A binder for this site has to satisfy two kinds of chemistry at once: exposed leucine, valine and aromatic side chains lie beside acidic and basic ones, across helices, strands and loops. Covering the greasy parts risks taking water away from the charged ones. The target is a peptidase propeptide and YPEB domain-containing protein from Oceanospirillales, possibly just one domain of it.

Target sequence: MKIRFAFLVMAVGMINQACAGSDITDAQVREWVAEGRIMSFVDIMAANKSRLDGRLLDLEIEQEDDSIVYEVEVLREDGEVREFHIDAASGSVLKEERDD

Starting antibody Fv: VH: EVQLVQSGAEVKKPGASVKVSCKASGYTFTFYFMHWVRQAPGQGLEWIGYIDNFSGKITYARKFQGRVTMTADTSTSTVYMELSSLRSEDTAVYYCARMGLGLFGGLDYWGQGTLVTVSS VL: DVQVTQSPSSLSASVGDRVTITCRSSQSHVGWVAELFLSWYLHKPGKAPQLLIYEASSRASGVPDRFSGSGSGTDFTLTISSLQPEDFATYYCQQNFEEPYTFGQGTKVEIK

The predicted pose of the binder on its target:
């Protein structure tokens, strides 16, 4: 039996530094938010409240081509895990999938 | 209607143990963390630790490590906190509190509190 | 451990006053989500604490809009825009950035 996921939410700030193949720094993210280049994750959650409803399991920020993407993993109340890729500039959900 | 109902007040001698219960209702018990917080007379709120009722993960504040034990019974939707080797400074009201959803949704529902008095 | 310090420790105010309480973290959290990990509570003697604000600025369910939270980095603020009789209480911030999830020492808001 696997015991998984809930404790990863408690380390969300640490996870944003582990972006695969990307050196996006916390300072860069804060600067981009302050300049209005991207939305803060607080605003992203507010804009996508119904889709992101659940327990946050994982949060990453990555650069994909010329755009910045929040990658969000959520445990739904029914036990299903969903993954979202959200454009950080617009707040639009680019991709939603079950995380099998 | 989320409710957290705690066991009644306890009077203990130094060196004894106390076990406080917190019965949850009105929500899916295993989906949420349960935290424990205390307030000694004339003092502020003090975080003790949490149990994740889904994964079974437990974390205690360092101050309580070795003296506190948290358990959960999913069949009764009840969490327990046991504090051993009691001292007079452990006199406090002990609260269970559920963590809300989101990144950290805050302690959105609280039990009524359990007064534990440690006196010689 | 991260410590949070509230200011002031106590204040006297009248109904209708604007009240501002600050919470300062002992560590500079340069992480881009640091402001998401702070909550504010109201506590009255003989009652359980009540969540007011979570994730720095989100109001909990049923909390009146006169309560607002803001801040980033190390400095966070709870504002009560027009104090009501039921708002005389002790207020606590809690950092949720890292374990142990420490509380501030409290700010008592008393009637003038």
């Amino acid at each position: 039996m696997k015991i998984r996921f809930a404790f990863l939410v408690m380390a969300v700030g640490m996870i944003n530094q582990a972006c695969a193949g990307s050196d996006i720094t916390d300072a860069q993210v804060r600067e981009w938010v302050a300049e209005g280049r991207i939305m803060s994750f607080v605003d992203i959650m507010a804009a996508n409240k119904s889709r992101l409803d659940g327990r946050l399991l994982d949060l990453e920020i990555e650069q994909e081509d010329d755009s910045i993407v929040y990658e969000v993993e959520v445990l739904r109340e029914d036990g299903e895990v969903r993954e979202f890729h959200i454009d950080a500039a617009s707040g639009s959900v680019l991709k939603e999938e079950r995380d099998d | 209607e989320v409710q957290l109902v705690q066991s009644g007040a306890e009077v203990k001698k130094p060196g004894a143990s106390v076990k406080v219960s917190c019965k949850a209702s009105g929500y899916t018990f295993t989906f949420y963390f349960m935290h424990w917080v205390r307030q000694a007379p004339g003092q502020g709120l003090e975080w003790i630790g949490y149990i994740d009722n889904f994964s079974g993960k437990i974390t205690y504040a360092r101050k309580f490590q070795g003296r506190v034990t948290m358990t959960a019974d999913t069949s009764t939707s009840t969490v327990y906190m046991e504090l051993s080797s009691l001292r007079s400074e452990d006199t406090a009201v002990y609260y269970c509190a559920r963590m809300g959803l989101g990144l950290f949704g805050g302690l959105d529902y609280w039990g009524q509190g359990t007064l534990v008095t440690v006196s010689s | 451990d991260v410590q949070v310090t509230q200011s002031p420790s106590s204040l006297s105010a009248s109904v209708g006053d604007r009240v501002t309480i600050t919470c300062r973290s002992s560590q500079s959290h340069v992480g881009w989500v640091a402001e998401l990990f702070l909550s504010w509570y109201l506590h009255k003697p003989g009652k359980a604490p009540q969540l007011l604000i979570y994730e720095a600025s989100s109001r909990a369910s049923g909390v009146p809009d006169r309560f607002s939270g803001s801040g980033s980095g190390t400095d966070f603020t709870l504002t009560i825009s027009s104090l009501q009789p039921e708002d005389f209480a002790t207020y606590y911030c809690q950092q949720n950035f890292e374990e142990p999830y420490t509380f501030g020492q409290g700010t008592k808001v008393e009637i003038k």

Binder residues carry H: for the heavy chain or L: for the light chain, and target residues have no prefix. Numbering runs sequentially along each chain, without an antibody numbering scheme. All structures are computed, and every outcome comes from comparing predicted interfaces rather than from measurement. Each variant is made from the best design so far, the incumbent, and judged against it.

## Variant 1: H:Leu103Tyr

Problem: H:Leu103, in CDR-H3, rests against the target's Phe41, Met45 and Leu56. What does a larger, hydroxyl-bearing tyrosine do here?

Solution: The change is predicted to be neutral, and the starting design remains the incumbent. In a shifted pose, tyrosine keeps Leu56 and hydrogen-bonds to the backbone of Asn16 and Ala18, while the L:Gly31 backbone bonds to Arg30. These polar gains may offset the loss of Phe41 and Met45.

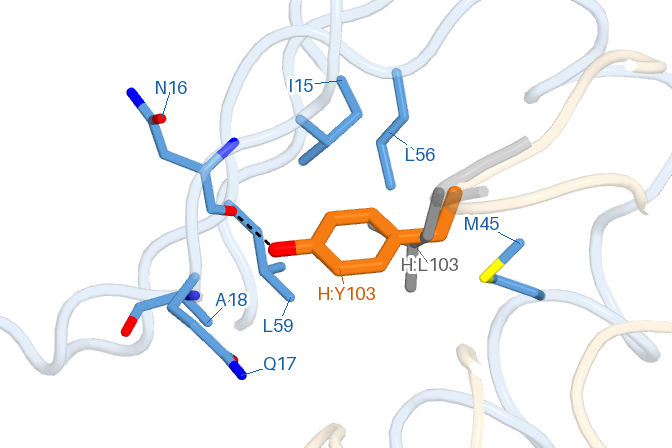
H:Leu103Tyr, with the old side chain in gray, the new one in orange, and target residues including Asn16, Ala18, Met45 and Leu56 in blue. Only one of the repeated predictions is pictured each time, with dashes for its possible hydrogen bonds; the text goes by what most predictions agree on, which may be fewer bonds.

## Variant 2: H:Lys57Trp

Problem: H:Lys57, in CDR-H2, has no lasting contact with the target. Does a broad tryptophan ring make a difference?

Solution: Predicted binding stays about level, so the incumbent stands. The pose moves, but tryptophan finds no regular partner either. A hydrophobic ring presumably offers little without a surface to cover.

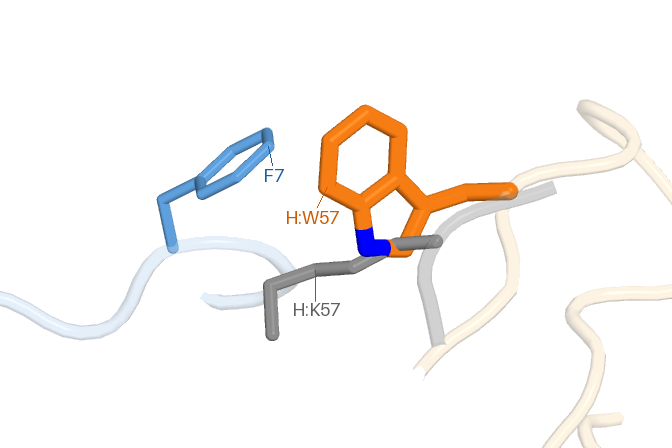
H:Lys57Trp, shown with the target's Phe7.

## Variant 3: L:Phe97Trp

Problem: L:Phe97, in CDR-L3, makes no consistent contact with the target. What follows from enlarging it to tryptophan?

Solution: The modelled interaction is about as strong as before, and the change is not kept. Tryptophan reaches Ile3 in an adjusted pose, but this contact near the end of the target chain may be too peripheral to matter.

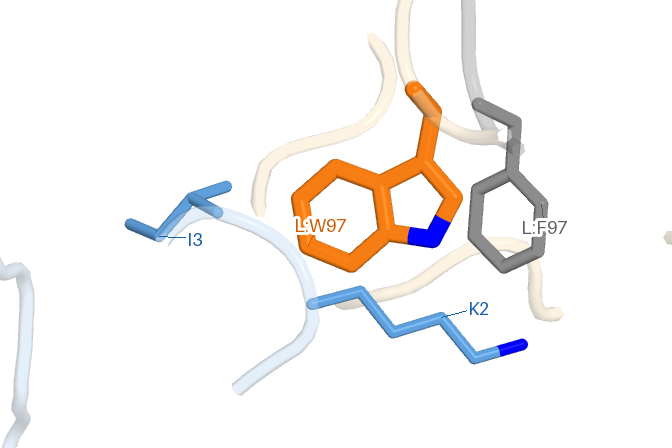
L:Phe97Trp, shown with the target's Lys2 and Ile3.

## Variant 4: H:Tyr32Arg

Problem: H:Tyr32, in CDR-H1, only grazes Arg55. How does the design fare with a flexible, positive arginine instead?

Solution: This variant is expected to be a weaker binder and is set aside. It cannot be placed reliably on the target, so its contacts are unknown. Repulsion from Arg55 is one possible cause, and loss of the tyrosine ring is another.

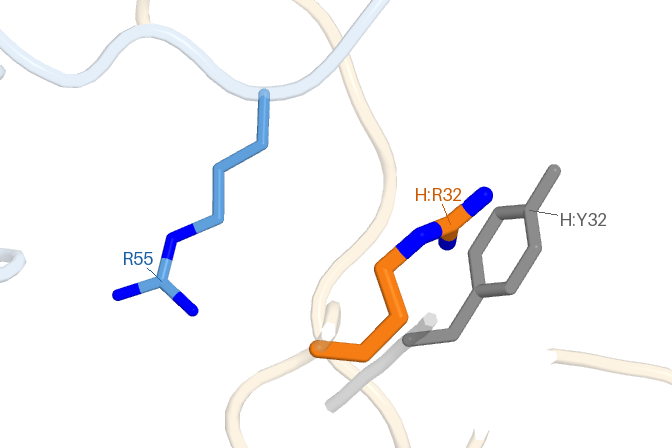
H:Tyr32Arg, drawn with the target's Arg55.

## Variant 5: H:Leu101Lys

Problem: H:Leu101, in CDR-H3, lies against Gly54 and Arg55. What happens when lysine brings a positive charge to this spot?

Solution: The change is predicted to improve binding, and the variant becomes the incumbent. Lysine keeps Gly54 and forms salt bridges with Asp53 and Glu77. As the pose adjusts, H:Tyr32 meets Glu77 and H:Gly102 makes a backbone-to-backbone hydrogen bond with Leu56, though H:Leu103 leaves Met45. The likely gain is charge pairing: despite the nearby Arg55, lysine can reach acidic loop residues that leucine cannot satisfy.

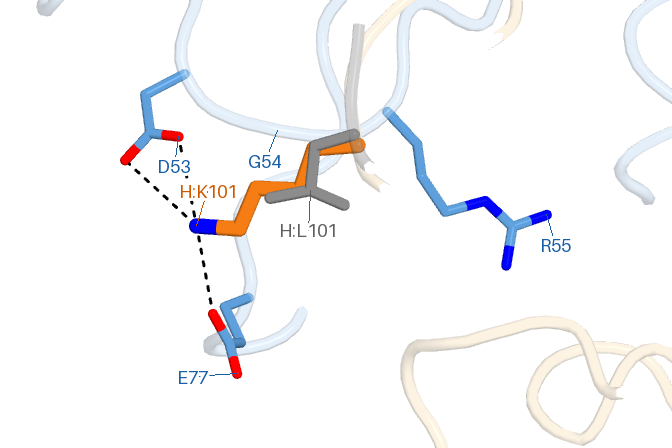
H:Leu101Lys among the target's Asp53, Gly54, Arg55 and Glu77.

## Variant 6: H:Ser55Arg

Problem: H:Ser55, in CDR-H2, just brushes Ala11. What is the effect of replacing this small side chain with arginine?

Solution: The modelled interaction gets weaker, so serine stays. Arginine lies against Leu57 in an altered pose, a contact that does not itself explain the decline. Fitting a bulky, charged group beside a hydrophobic residue may cost more than it returns.

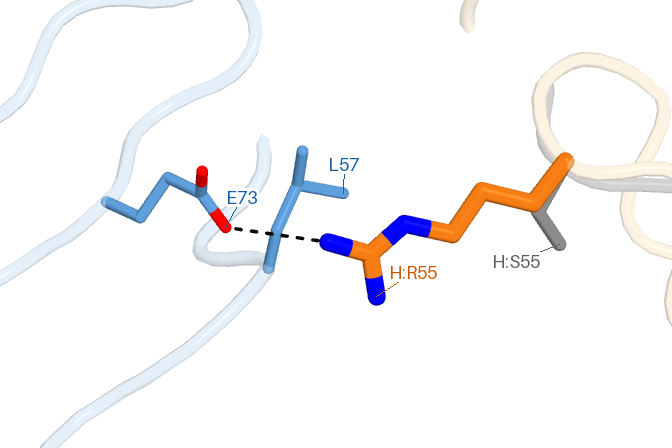
H:Ser55Arg with the target's Leu57 and Glu73, the old binder superimposed on the new pose.

## Variant 7: L:Glu99Leu

Problem: L:Glu99, in CDR-L3, has no regular partner on the target. Does exchanging its negative charge for leucine matter?

Solution: The exchange is predicted to be deleterious and is dropped. Leucine also lacks a partner, although the pose changes and L:Val33 gains contact with Leu59. The contacts leave this result unexplained.

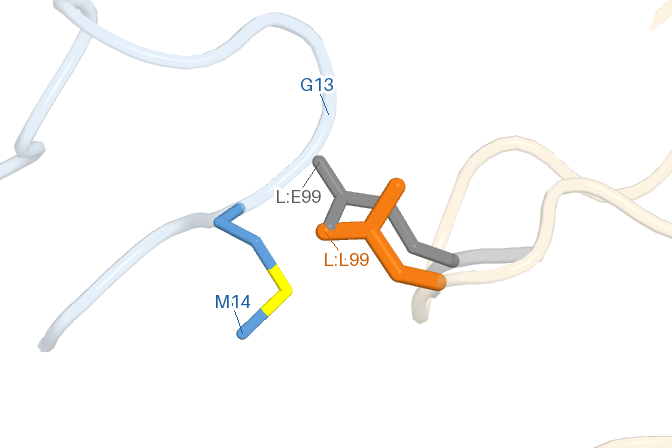
L:Glu99Leu, shown with the target's Gly13 and Met14.

## Variant 8: H:Phe54Leu

Problem: H:Phe54, in CDR-H2, sets its ring against Leu75. How does leucine, still hydrophobic but not aromatic, compare?

Solution: The variant is expected to bind about as well, and the incumbent keeps phenylalanine. Leucine settles against Arg55 instead, and the shifted pose loses the backbone bond between H:Gly102 and Leu56. A fairly long aliphatic side chain can apparently stand in for the ring.

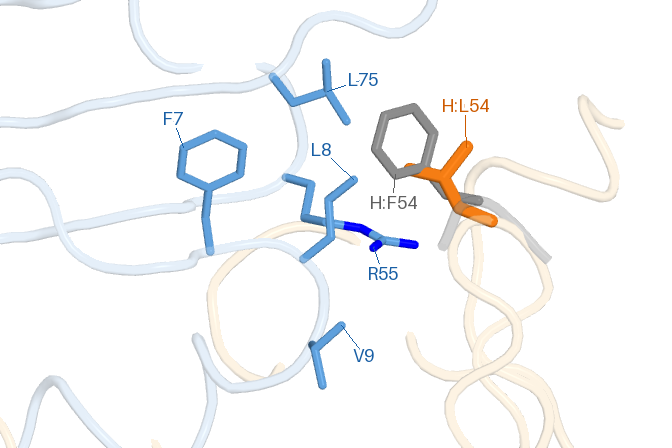
H:Phe54Leu, with target residues including Arg55 and Leu75.

## Variant 9: H:Asp52Gly

Problem: H:Asp52, in CDR-H2, forms a salt bridge with Arg55. What results when glycine removes the side chain?

Solution: This change is predicted to impair binding severely and is rejected. No dependable model of the complex emerges. Arg55 probably loses its counter-charge at the interface, and glycine may also loosen the binder's loop.

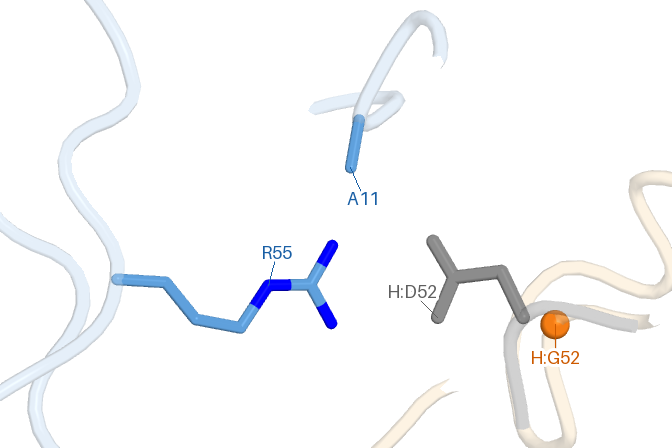
H:Asp52Gly with the target's Ala11 and Arg55, the variant superimposed on the earlier design's pose.

## Variant 10: H:Phe33Val

Problem: In the incumbent, H:Phe33 of CDR-H1 presses against Ala11 and Arg55. What does the much smaller valine do?

Solution: The modelled interaction gets stronger, so H:Phe33Val joins H:Leu101Lys in the incumbent. Valine hardly reaches Arg55, and H:Tyr32 leaves Glu77. The gains lie in the light chain: the L:Gly31 backbone hydrogen-bonds to Asp26, L:Trp32 meets Phe7, and L:Val33 meets Leu59. Removing bulk may let the whole Fv seat itself more favorably.

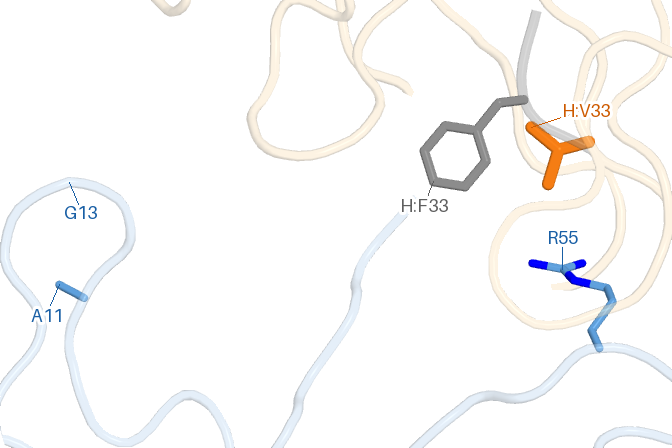
H:Phe33Val, drawn with the target's Ala11, Gly13 and Arg55.

## Variant 11: H:Phe31Asp

Problem: H:Phe31, in CDR-H1, touches Gly54, Arg55, Leu75, Arg76 and Glu77, and its backbone hydrogen-bonds to Arg55. How does aspartate fare in these mixed surroundings?

Solution: The variant is expected to be a far weaker binder, and the incumbent is unchanged. Its pose is too uncertain for contacts to be read. Although arginines are nearby, a carboxylate would plausibly be repelled by Glu77 and poorly hydrated against Leu75.

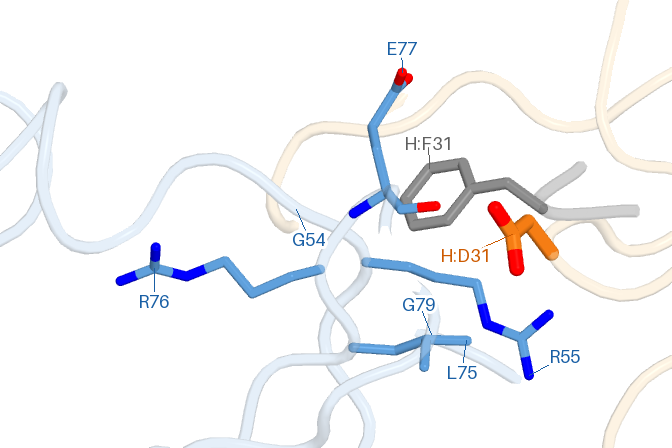
H:Phe31Asp, with target residues including Arg55, Leu75, Arg76 and Glu77.

## Variant 12: H:Phe54Val

Problem: H:Phe54 still leans on Leu75 from CDR-H2. What happens with valine, which is shorter than leucine and branches nearer the backbone?

Solution: The change is predicted to be strongly deleterious, and phenylalanine stays. Valine touches Arg55 and Leu75 in a shifted pose, where the L:Val30 backbone bonds to Arg30 and L:Trp32 loses Phe7. These contacts do not explain so large a drop. Since leucine is tolerated, albeit in an earlier incumbent, reach or shape may matter more here than aromaticity.

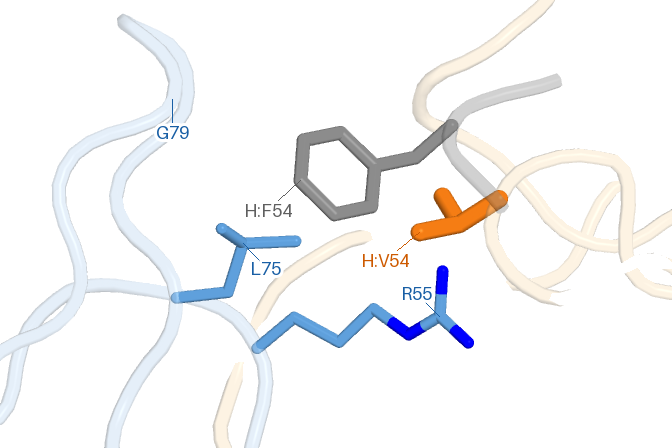
H:Phe54Val, shown with the target's Arg55, Leu75 and Gly79.

## Variant 13: H:Phe31Val

Problem: H:Phe31 spans Gly54, Arg55 and the stretch from Leu75 to Glu77, with a backbone bond to Arg55. What does a small, uncharged valine do at this CDR-H1 position?

Solution: Valine is predicted to be beneficial and is carried into the new incumbent. It retains the backbone bond and the contacts with Leu75 and Glu77. With the pose adjusted, H:Thr28 and H:Tyr32 gain hydrogen bonds to Glu77, while H:Lys101 gives up its bridge to that residue and L:Gly31 its bond to Asp26. A compact side chain seems to let its neighbors close around Glu77, without the like charge that aspartate brings.

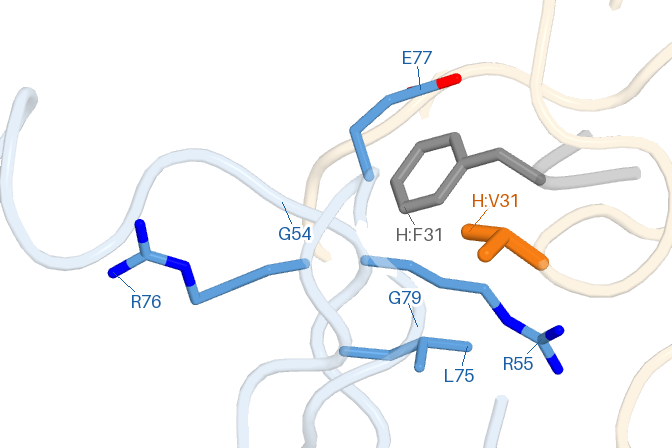
H:Phe31Val, with target residues including Arg55, Leu75 and Glu77.

## Variant 14: H:Leu103Gly

Problem: H:Leu103, in CDR-H3, now contacts Leu56. What comes of replacing it with glycine?

Solution: A weaker binder is expected, so leucine is retained. Glycine only skims Met14 and Arg55. In the rearranged complex, H:Val33 and H:Tyr50 meet Met14 and H:Phe104 meets Ile15, but H:Gly102 loses a backbone bond with Gly54. Leucine and tyrosine both cover Leu56, which suggests that a substantial side chain helps hold this loop in place.

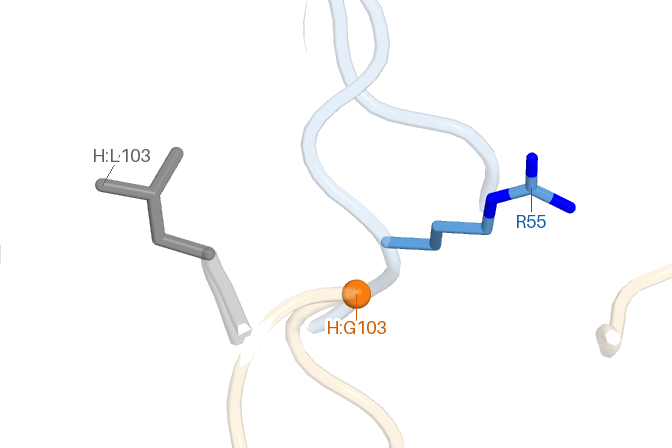
H:Leu103Gly with the target's Arg55, the old binder superimposed on the new pose.

## Variant 15: H:Tyr32Leu

Problem: H:Tyr32, in CDR-H1, now lies against Glu77 and hydrogen-bonds to it. How does a purely hydrophobic leucine compare?

Solution: The modelled interaction gets much weaker, and the incumbent stands. Leucine makes only glancing contact with Arg55, and H:Thr28 loses hydrogen bonds to Glu77. The pose shifts, with H:Lys101 switching from Asp53 to Glu77 and H:Leu103 picking up Phe41 and Met45. Tyrosine probably supports the polar network around Glu77, and the earlier arginine result also fits a preference for its ring and hydroxyl.

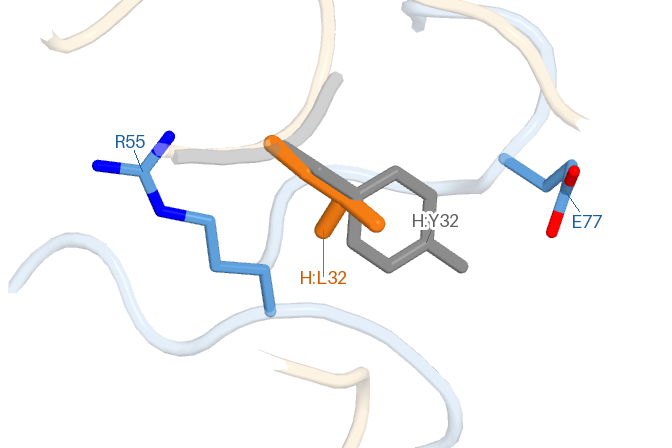
H:Tyr32Leu, drawn with the target's Arg55 and Glu77.

## Variant 16: H:Gly102Trp

Problem: H:Gly102, in CDR-H3, makes backbone-to-backbone hydrogen bonds with Gly54 and Leu56. What is the effect of adding a tryptophan side chain?

Solution: The addition is predicted to impair binding and is not adopted. Tryptophan reaches Met45 and Leu52 as the pose moves. Glycine may allow a close approach or a backbone shape that is worth more than the extra hydrophobic contact.

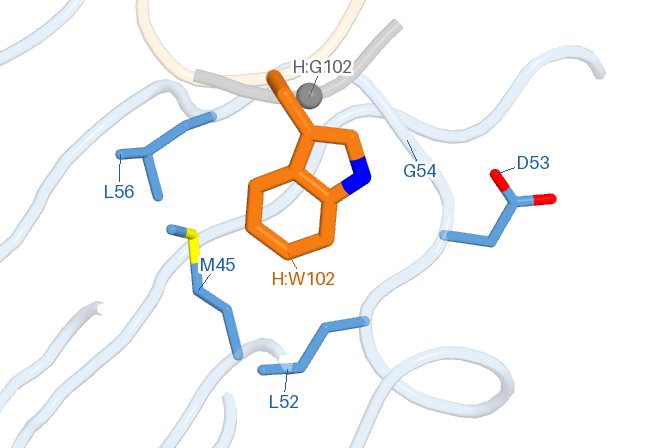
H:Gly102Trp, with target residues including Met45, Leu52, Gly54 and Leu56.

## Variant 17: H:Lys101Leu

Problem: H:Lys101, in CDR-H3, pairs with Asp53 and touches Gly54. With both CDR-H1 valines in place, what does a return to leucine do?

Solution: The reversal is predicted to be deleterious, so lysine stays. Leucine again lies against Gly54 and Arg55, and in the shifted pose L:Trp32 loses Glu60. The salt bridge to Asp53 appears valuable even when lysine no longer reaches Glu77.

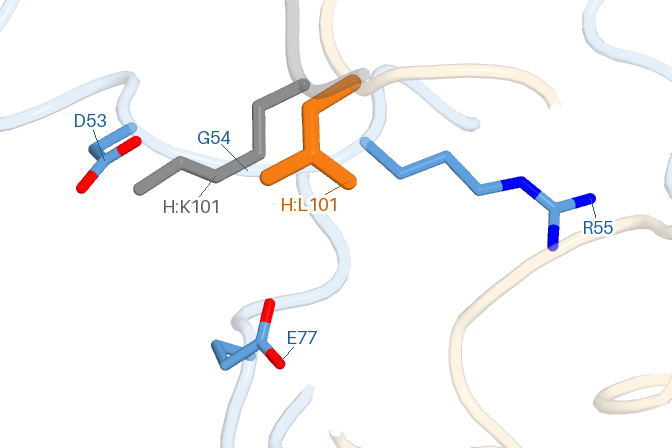
H:Lys101Leu among the target's Asp53, Gly54, Arg55 and Glu77.

## What the target asks of a binder

The best design overall is variant 13, H:Phe31Val/H:Phe33Val/H:Leu101Lys. It is expected to be a far stronger binder than the start, and its interface is predicted with confidence.

Its sequence: VH: EVQLVQSGAEVKKPGASVKVSCKASGYTFTVYVMHWVRQAPGQGLEWIGYIDNFSGKITYARKFQGRVTMTADTSTSTVYMELSSLRSEDTAVYYCARMGKGLFGGLDYWGQGTLVTVSS VL: DVQVTQSPSSLSASVGDRVTITCRSSQSHVGWVAELFLSWYLHKPGKAPQLLIYEASSRASGVPDRFSGSGSGTDFTLTISSLQPEDFATYYCQQNFEEPYTFGQGTKVEIK

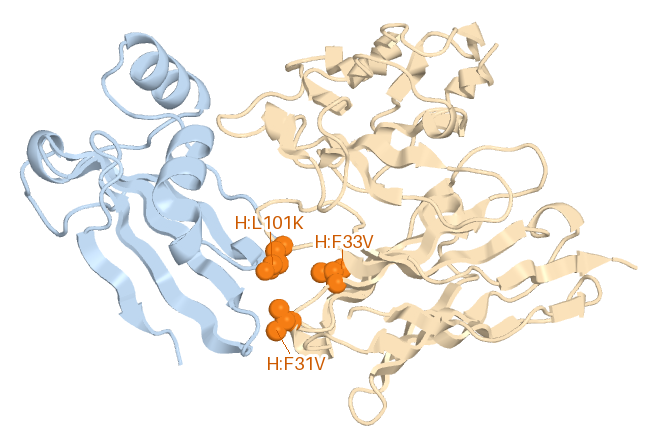
The whole final complex, with the target in pale blue, the binder in pale orange, and side chains that differ from the start as orange spheres.

The predictions favor a specific partner for each central charge: aspartate at H:52 for Arg55, lysine at H:101 for Asp53, and hydrogen bonds from H:Thr28 and H:Tyr32 for Glu77. Beside these, they prefer compact valines to phenylalanines at H:31 and H:33, and glycine at H:102, where the two backbones pair.

For the hydrophobic surface, they favor side chains with enough reach: phenylalanine at H:54 over Leu57 and Leu75, and leucine at H:103 over Leu56. Leucine at H:54 and tyrosine at H:103 are tolerated in earlier incumbents. In the light chain, L:Trp32 covers a broad patch including Val29, Phe41, Leu59, Ile61 and Tyr70, flanked by L:Val33 and L:Leu36, although no variant tests these positions.

The predictions argue against an acid at H:31, arginine or leucine at H:32, valine at H:54, arginine at H:55, tryptophan at H:102, and glycine at H:52 or H:103. They also disfavor leucine at H:101 and, for unclear reasons, at L:99. Overall, they reward matched charges and room for hydrogen bonds to form, while none of the larger aromatic rings tried improves modelled binding.